# Design review: a minibinder for a Cryobacterium pyridoxamine 5'-phosphate oxidase family protein

The starting design is an 81-residue helical minibinder that lays its second helix across helices and loops of the target, a pyridoxamine 5'-phosphate oxidase family protein from Cryobacterium. All structures here are modeled, and every binding effect is a prediction, not a measurement.

Target sequence: MGLLNEQQLTLVGELDQRLRWEAELESVFAAVVPGWYGRLLSSLILATGNAHVLYLSASYLLEGSAFSLNAALFTNKLYVRATVTGTQGTESGDRAEPSVTALSRSSLTSMRLSCDHDAFDQTTPWPGSIRLTLVFARDLAVSLPLGAARTEAGDAELHALVTTSRASLER

Starting design: GREALEELEERLLEFVEDLMEEEMEEAEREGASEEEKLAIKVKKFKLEFMLDWMFGYLFSKGDEVTREDVEEVLERFFASL

Backbone model:
């Protein structure tokens, strides 16, 4: 078992950019990222096994010095949930341990969704902004998107996630 | 200003590119294994990652960036080489 290979490094860079955007991390990290962030990236690569990331959403919340990062990542087969909590600006917080859980997407039991598009509106593209809650086995649920950041590409990915999740439920 | 920071980041990225190219050429001359060459690529990635984050931080401060902020970033970067 050696270093990350070039394919894995490319994926690390892609995950970093997506997490940074989704959780708005440039506004909260200092010049040096916390030590847990590199470990989070490593854990996400380990969990996904280089599978293509179909959708990623994340949020970073800071109340005083207490932080929590939450991320939801989807591949064809997996829902990967990541959480990190700790105290920002401390050595113990820097050593926070990411918790990464992978679930089979086939364990999806229900979804609840809404969008803000009006079917009779001829000026905006359907489906607009989507809110999606997916429930998996053992009542594990995620509500998407986790953060406030929106892009046209992210909206399209979430729409595609609804489509494949619906297909999963139809089986 | 922001333009000066963008130019500085570009110069540092060019410096990393040149440094890592020299390191790779030396490794190849010495018959480095594929694993040893990969380690150089990982080091290059790490340095580029650090610069990207360091300058993201400086850009987020905007007009509040001080010379001391920039000097601290440079010291940390060169210490990591």

The binder's Leu38, Val42 and Phe45 cover the target's N-terminal stretch. Further along, Phe49 and Trp53 meet target Asp16 and Tyr37, while binder Tyr57 and, from helix 3, Arg76 rest on the target loop spanning Phe29 to Pro34. Binder Lys41 and Asp52 form salt bridges with target Glu6 and Arg20, respectively. All changes below are to the binder.

## 1. Leu38→Gly/Phe49→His

Leu38 lies against target Leu3 and Asn5, and Phe49 against target Asp16 and Tyr37. The design ranks far below the start and has no reliable pose. Both changes remove hydrophobic surface, and glycine may also loosen the helix.

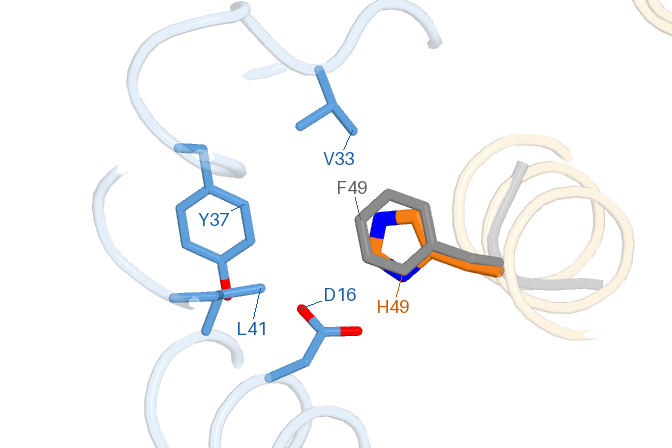
Phe49→His, with the old side chain gray, the new one orange, and target Asp16, Val33, Tyr37 and Leu41 blue. These views use one predicted model apiece and draw its polar contacts as dashes; the text goes by what most predictions agree on, which may be fewer bonds.

## 2. Val42→Leu/Trp53→Arg/Met54→Asn

Val42 touches target Leu3, Trp53 spans a patch including target Arg20, Phe29 and Val33, and Met54 grazes target Ala31. Predicted affinity is far lower. No convincing complex forms, plausibly because arginine cannot replace the broad indole ring, though the other changes may contribute.

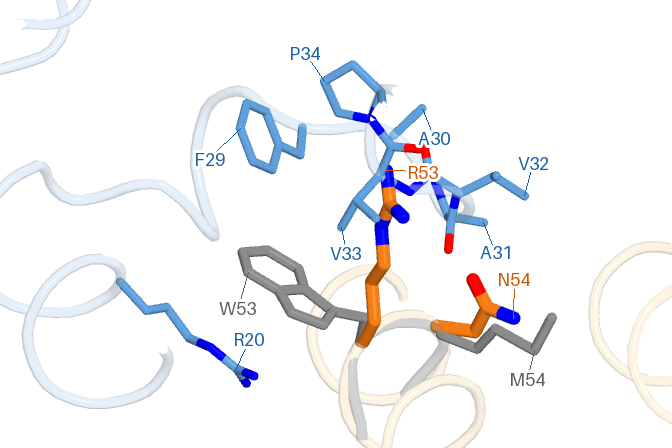
Trp53→Arg/Met54→Asn, overlaid on the earlier pose, with target Arg20 and Phe29 to Pro34.

## 3. Glu35→Arg/Val73→Ala

Glu35 only brushes target Leu3, as Val73 on helix 3 does target Ala31. This design ranks much lower, with its placement uncertain. Such slight contacts do not explain the loss.

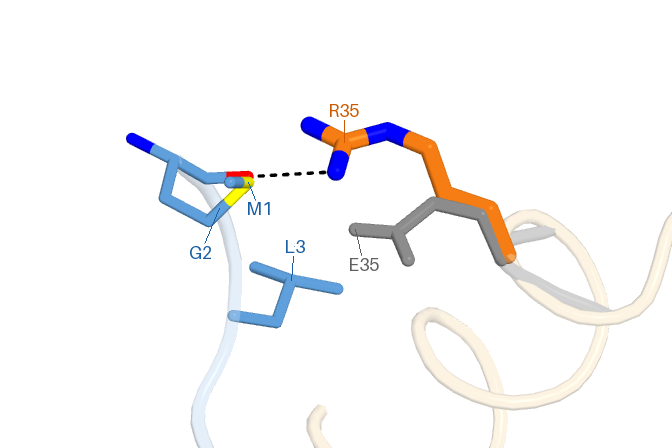
Glu35→Arg beside target Met1, Gly2 and Leu3.

## 4. Phe45→Tyr/Phe49→Val/Trp53→Tyr

These aromatics line one face of helix 2: Phe45 covers target Leu9, Val12 and Gly13, and the other two share target Tyr37. Predicted affinity falls steeply, and no dependable pose emerges. Smaller side chains at 49 and 53 may leave gaps, while a hydroxyl at 45 may suit its nonpolar surroundings poorly.

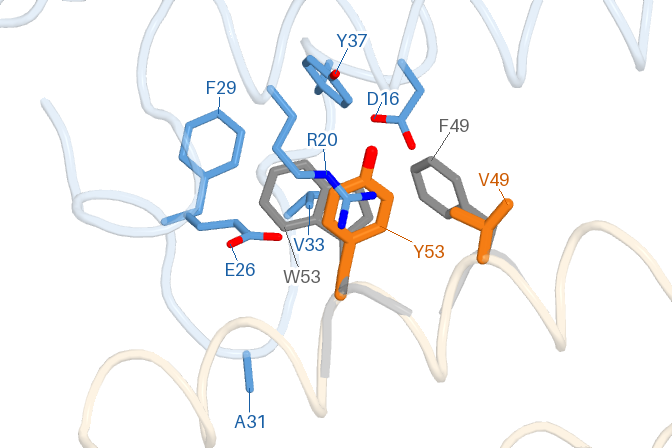
Trp53→Tyr/Phe49→Val, overlaid on the earlier pose, near target Asp16, Arg20, Val33 and Tyr37.

## 5. Glu35→Leu/Ala39→Ser/Tyr57→Thr

Glu35 and Ala39 skim target Leu3, while Tyr57 rests on target Ala30 and Ala31. The design ranks far lower, leaving the start as the running best. Its binding mode is unresolved; losing the ring over the target loop is one possible cause.

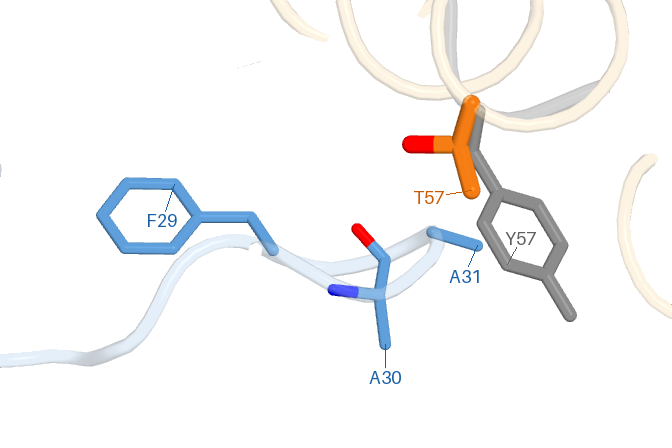
Tyr57→Thr, overlaid on the earlier pose, by target Phe29, Ala30 and Ala31.

## 6. Gly56→Gln/Ser60→Asn

Both positions sit late in helix 2 and scarcely reach target Glu26. The design ranks higher and becomes the running best. Gln56 now lies against target Glu26, Asn60 hydrogen-bonds to that residue's backbone, and binder Met54 settles onto target Ala31. Longer polar side chains seem to close a gap, and replacing glycine may steady the helix.

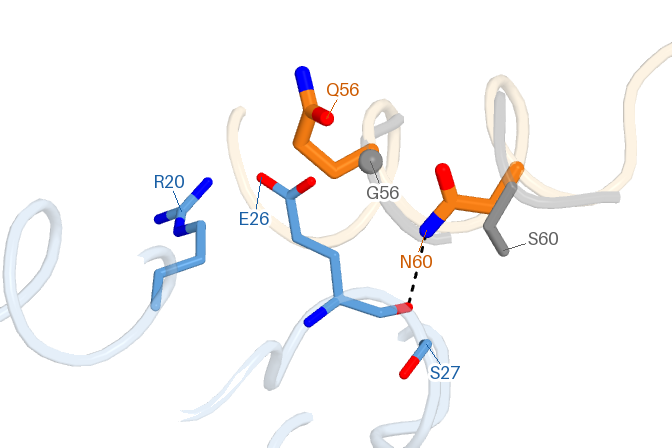
Gly56→Gln/Ser60→Asn with target Arg20, Glu26 and Ser27.

## 7. Glu7→Arg/Met54→Ala

Glu7, on helix 1, has no lasting target contact; Met54 leans on target Ala31. Predicted affinity is higher, and both changes carry forward.

Arg7 stays off the interface, and Ala54 still meets target Ala31. Binder Trp53 gains target Val28 and Pro34 and trades its hydrogen bond to target Asp16 for one to the backbone of target Val32. Binder Phe45 loses target Gly13, and Asp52 its hydrogen bond to target Gln17. Alanine may let the loop fit around the tryptophan, but its effect is not isolated.

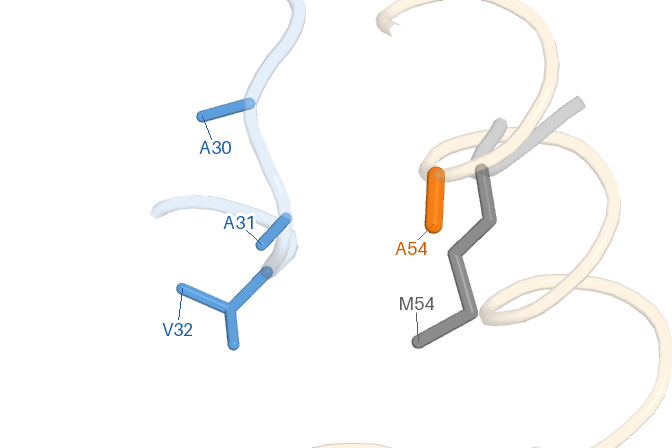
Met54→Ala against target Ala30, Ala31 and Val32.

## 8. Val42→Ser/Val73→Ala

Val42 contacts target Leu3, and Val73 now sits against target Ala31. The result ranks far below the running best. Ser42 merely grazes target Leu4 and Leu9, and Ala73 loses steady contact. Binder Phe49 leaves target Leu41, while Trp53 switches its hydrogen bond back to target Asp16. The valines may brace the binder's position, though their separate roles are unclear.

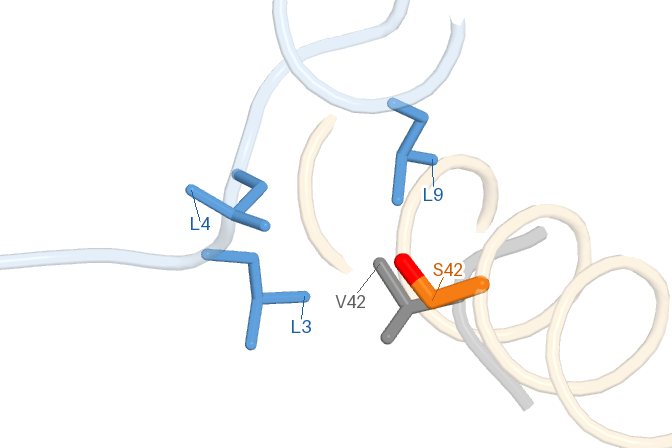
Val42→Ser near target Leu3, Leu4 and Leu9.

## 9. Glu35→Ala/Ala39→Leu

Glu35 makes no persistent contact here, and Ala39 lightly touches target Leu3. Predicted affinity drops sharply, with no trustworthy pose. Leucine could crowd the target's N-terminus, but the contacts give little explanation.

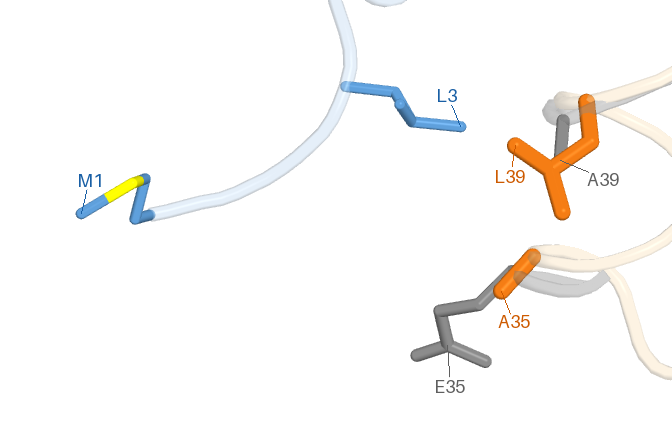
Ala39→Leu/Glu35→Ala beside target Met1 and Leu3.

## 10. Phe49→His/Arg76→Ser

Phe49 nestles among target Asp16, Val33, Tyr37 and Leu41; Arg76 lies on target Val32. The design ranks much lower and cannot be placed reliably. Histidine is probably too polar for this largely hydrophobic site, although here, as in design 1, it comes with another change.

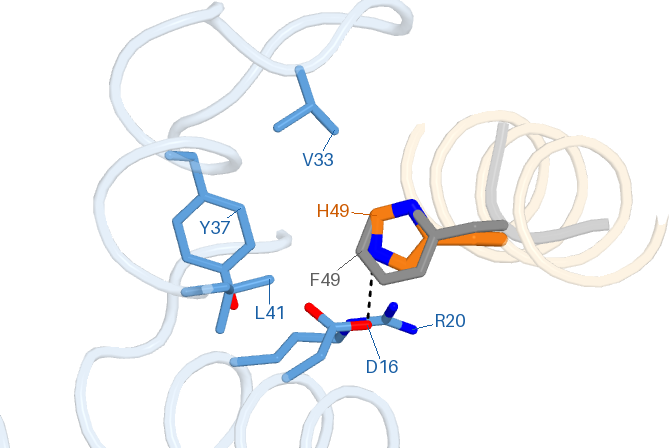
Phe49→His among target Asp16, Val33, Tyr37 and Leu41.

## 11. Leu38→Asn/Met50→Gln/Tyr57→Trp

Leu38 touches target Asn5, Met50 has no steady partner, and Tyr57 covers target Phe29, Ala30 and Ala31. This combination ranks higher and takes over as the running best. Asn38 hydrogen-bonds to the backbone of target Leu4, Gln50 brushes target Val33, and Trp57 covers the same loop residues. Binder Trp53 also picks up target Arg20. The new hydrogen bond and the broader ring could both help.

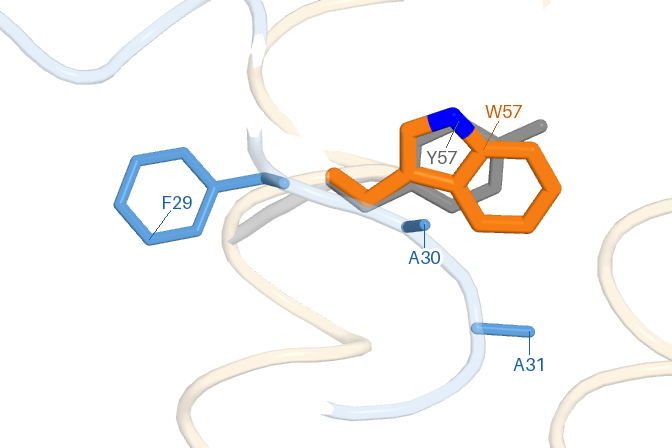
Tyr57→Trp over target Phe29, Ala30 and Ala31.

## 12. Trp53→Phe/Trp57→His

Both tryptophans engage the target loop, with Trp53 bonded to the backbone of target Val32. Predicted affinity is far lower, and the complex is poorly defined. The smaller rings likely cover less of the loop, and phenylalanine cannot donate the indole's hydrogen bond.

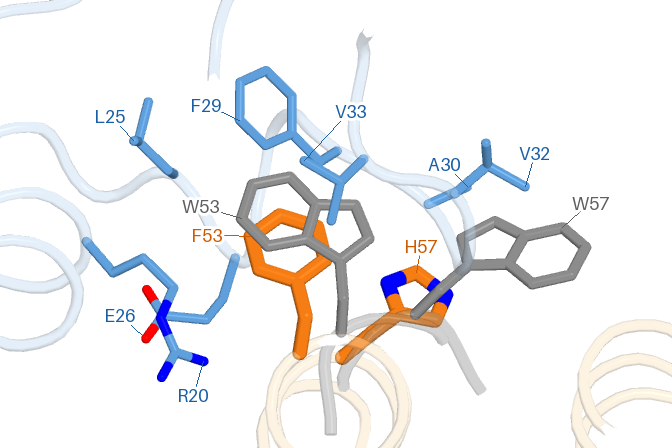
Trp53→Phe/Trp57→His with target Arg20, Phe29, Ala30, Val32 and Val33.

## 13. Phe45→Asp/Ala54→Leu/Gln56→Arg

Phe45 lies on target Leu9 and Val12, Ala54 on target Ala31, and Gln56 now on target Phe29. The design ranks far lower, without a credible pose. Placing a carboxylate against hydrophobic residues is a likely cost, though the other changes may add to it.

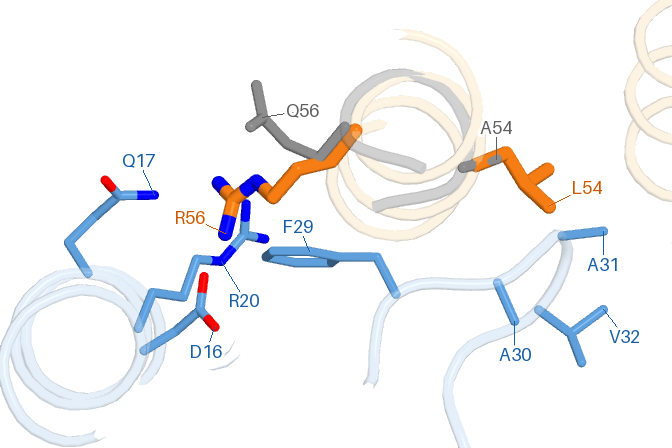
Gln56→Arg/Ala54→Leu, overlaid on the earlier pose, near target Arg20, Phe29 and Ala31.

## 14. Trp57→Val/Arg76→Tyr

Trp57 spans target Phe29 to Ala31, and Arg76 meets target Val32. A large fall in predicted affinity follows. The new residues keep those partners, but binder Trp53 loses target Val28 and shifts its backbone hydrogen bond from target Val32 to Ala30. Binder Glu72 also loses target Ala31. The loop appears to seat less favorably, perhaps for want of a broad ring at 57.

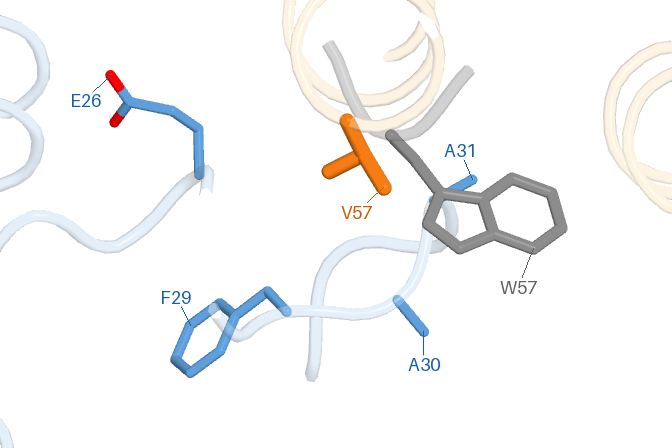
Trp57→Val by target Glu26, Phe29, Ala30 and Ala31.

## 15. Ala39→Ile/Phe45→Lys/Val73→Ala

Ala39 skims target Leu3, Phe45 covers target Leu9 and Val12, and Val73 contacts target Ala31. This design ranks much lower and finds no clear placement. A charge at 45 again looks unsuitable, but Val73→Ala also appears in two earlier steep losses.

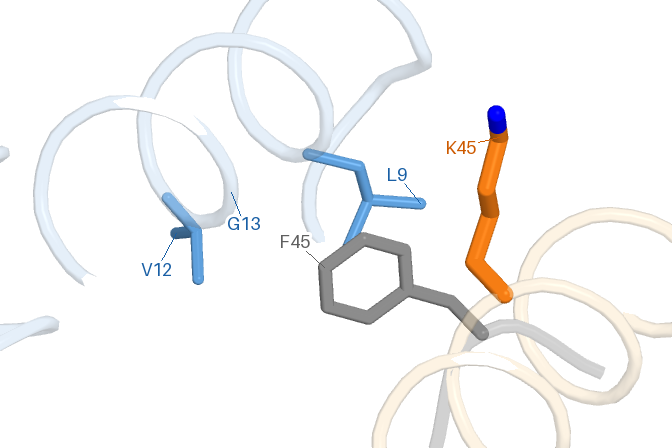
Phe45→Lys facing target Leu9, Val12 and Gly13.

## 16. Asn38→Tyr/Ala54→Arg

Asn38 bonds to the backbone of target Leu4, and Ala54 abuts target Ala31. Predicted affinity is much lower, and the pose is uncertain. Tyrosine probably forfeits that hydrogen bond, while arginine would bring bulk and charge to a nonpolar contact.

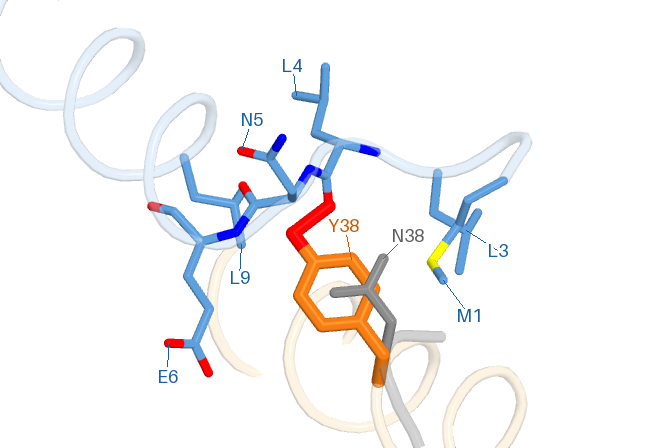
Asn38→Tyr alongside target Leu3, Leu4, Asn5 and Glu6.

## 17. Ala54→Leu/Asn60→Phe

Ala54 meets target Ala31, while Asn60 bonds to the backbone of target Glu26. The design ranks far below the running best, with no reliable complex. Phenylalanine's side chain cannot make that bond, and branched leucine may fit the loop less easily than alanine or the original flexible methionine.

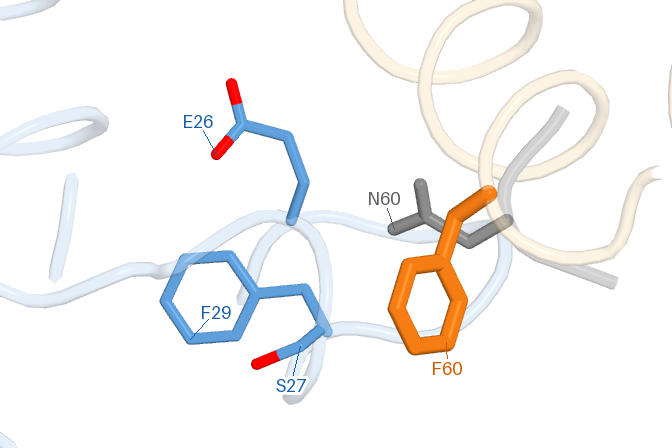
Asn60→Phe near target Glu26, Ser27 and Phe29.

## What this target wants from a binder

Design 11 is the overall best, ranking far higher than the start with a confidently predicted interface. It carries Glu7→Arg/Leu38→Asn/Met50→Gln/Met54→Ala/Gly56→Gln/Tyr57→Trp/Ser60→Asn.

Final design: GREALERLEERLLEFVEDLMEEEMEEAEREGASEEEKNAIKVKKFKLEFQLDWAFQWLFNKGDEVTREDVEEVLERFFASL

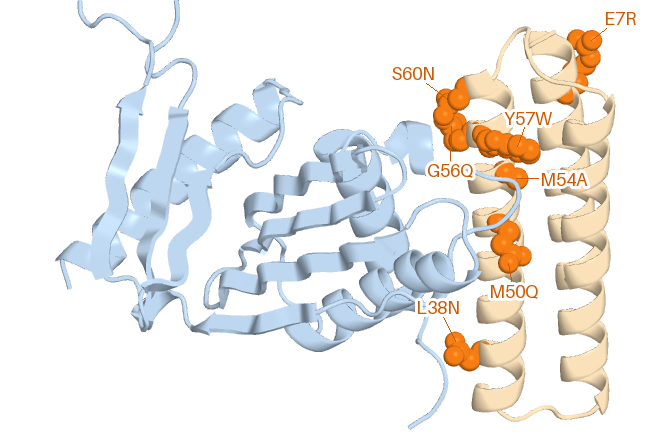
The final complex, with the target pale blue, the binder pale orange, and side chains that differ from the start as orange spheres.

The predictions favor an aromatic stripe along binder helix 2: Phe45 on target Leu9 and Val12, Phe49 by target Val33 and Leu41, and tryptophans at 53 and 57 on the target loop, with Trp53 bonding to the backbone of target Val32. Compact nonpolar binder residues support it: Val42 at target Leu3, and Ala54 and Val73 at target Ala31.

Around this core they favor amides, with Asn38 and Asn60 reaching target backbone and Gln56 resting on target Phe29. The salt bridges from binder Lys41 and Asp52 persist, though neither position is varied.

Because changes always come in groups, single-position lessons remain inferences. With that limit, the predictions disfavor shrinking the aromatics or valines, putting charge or polarity at 45 or 49, and adding bulk at 39 or 54.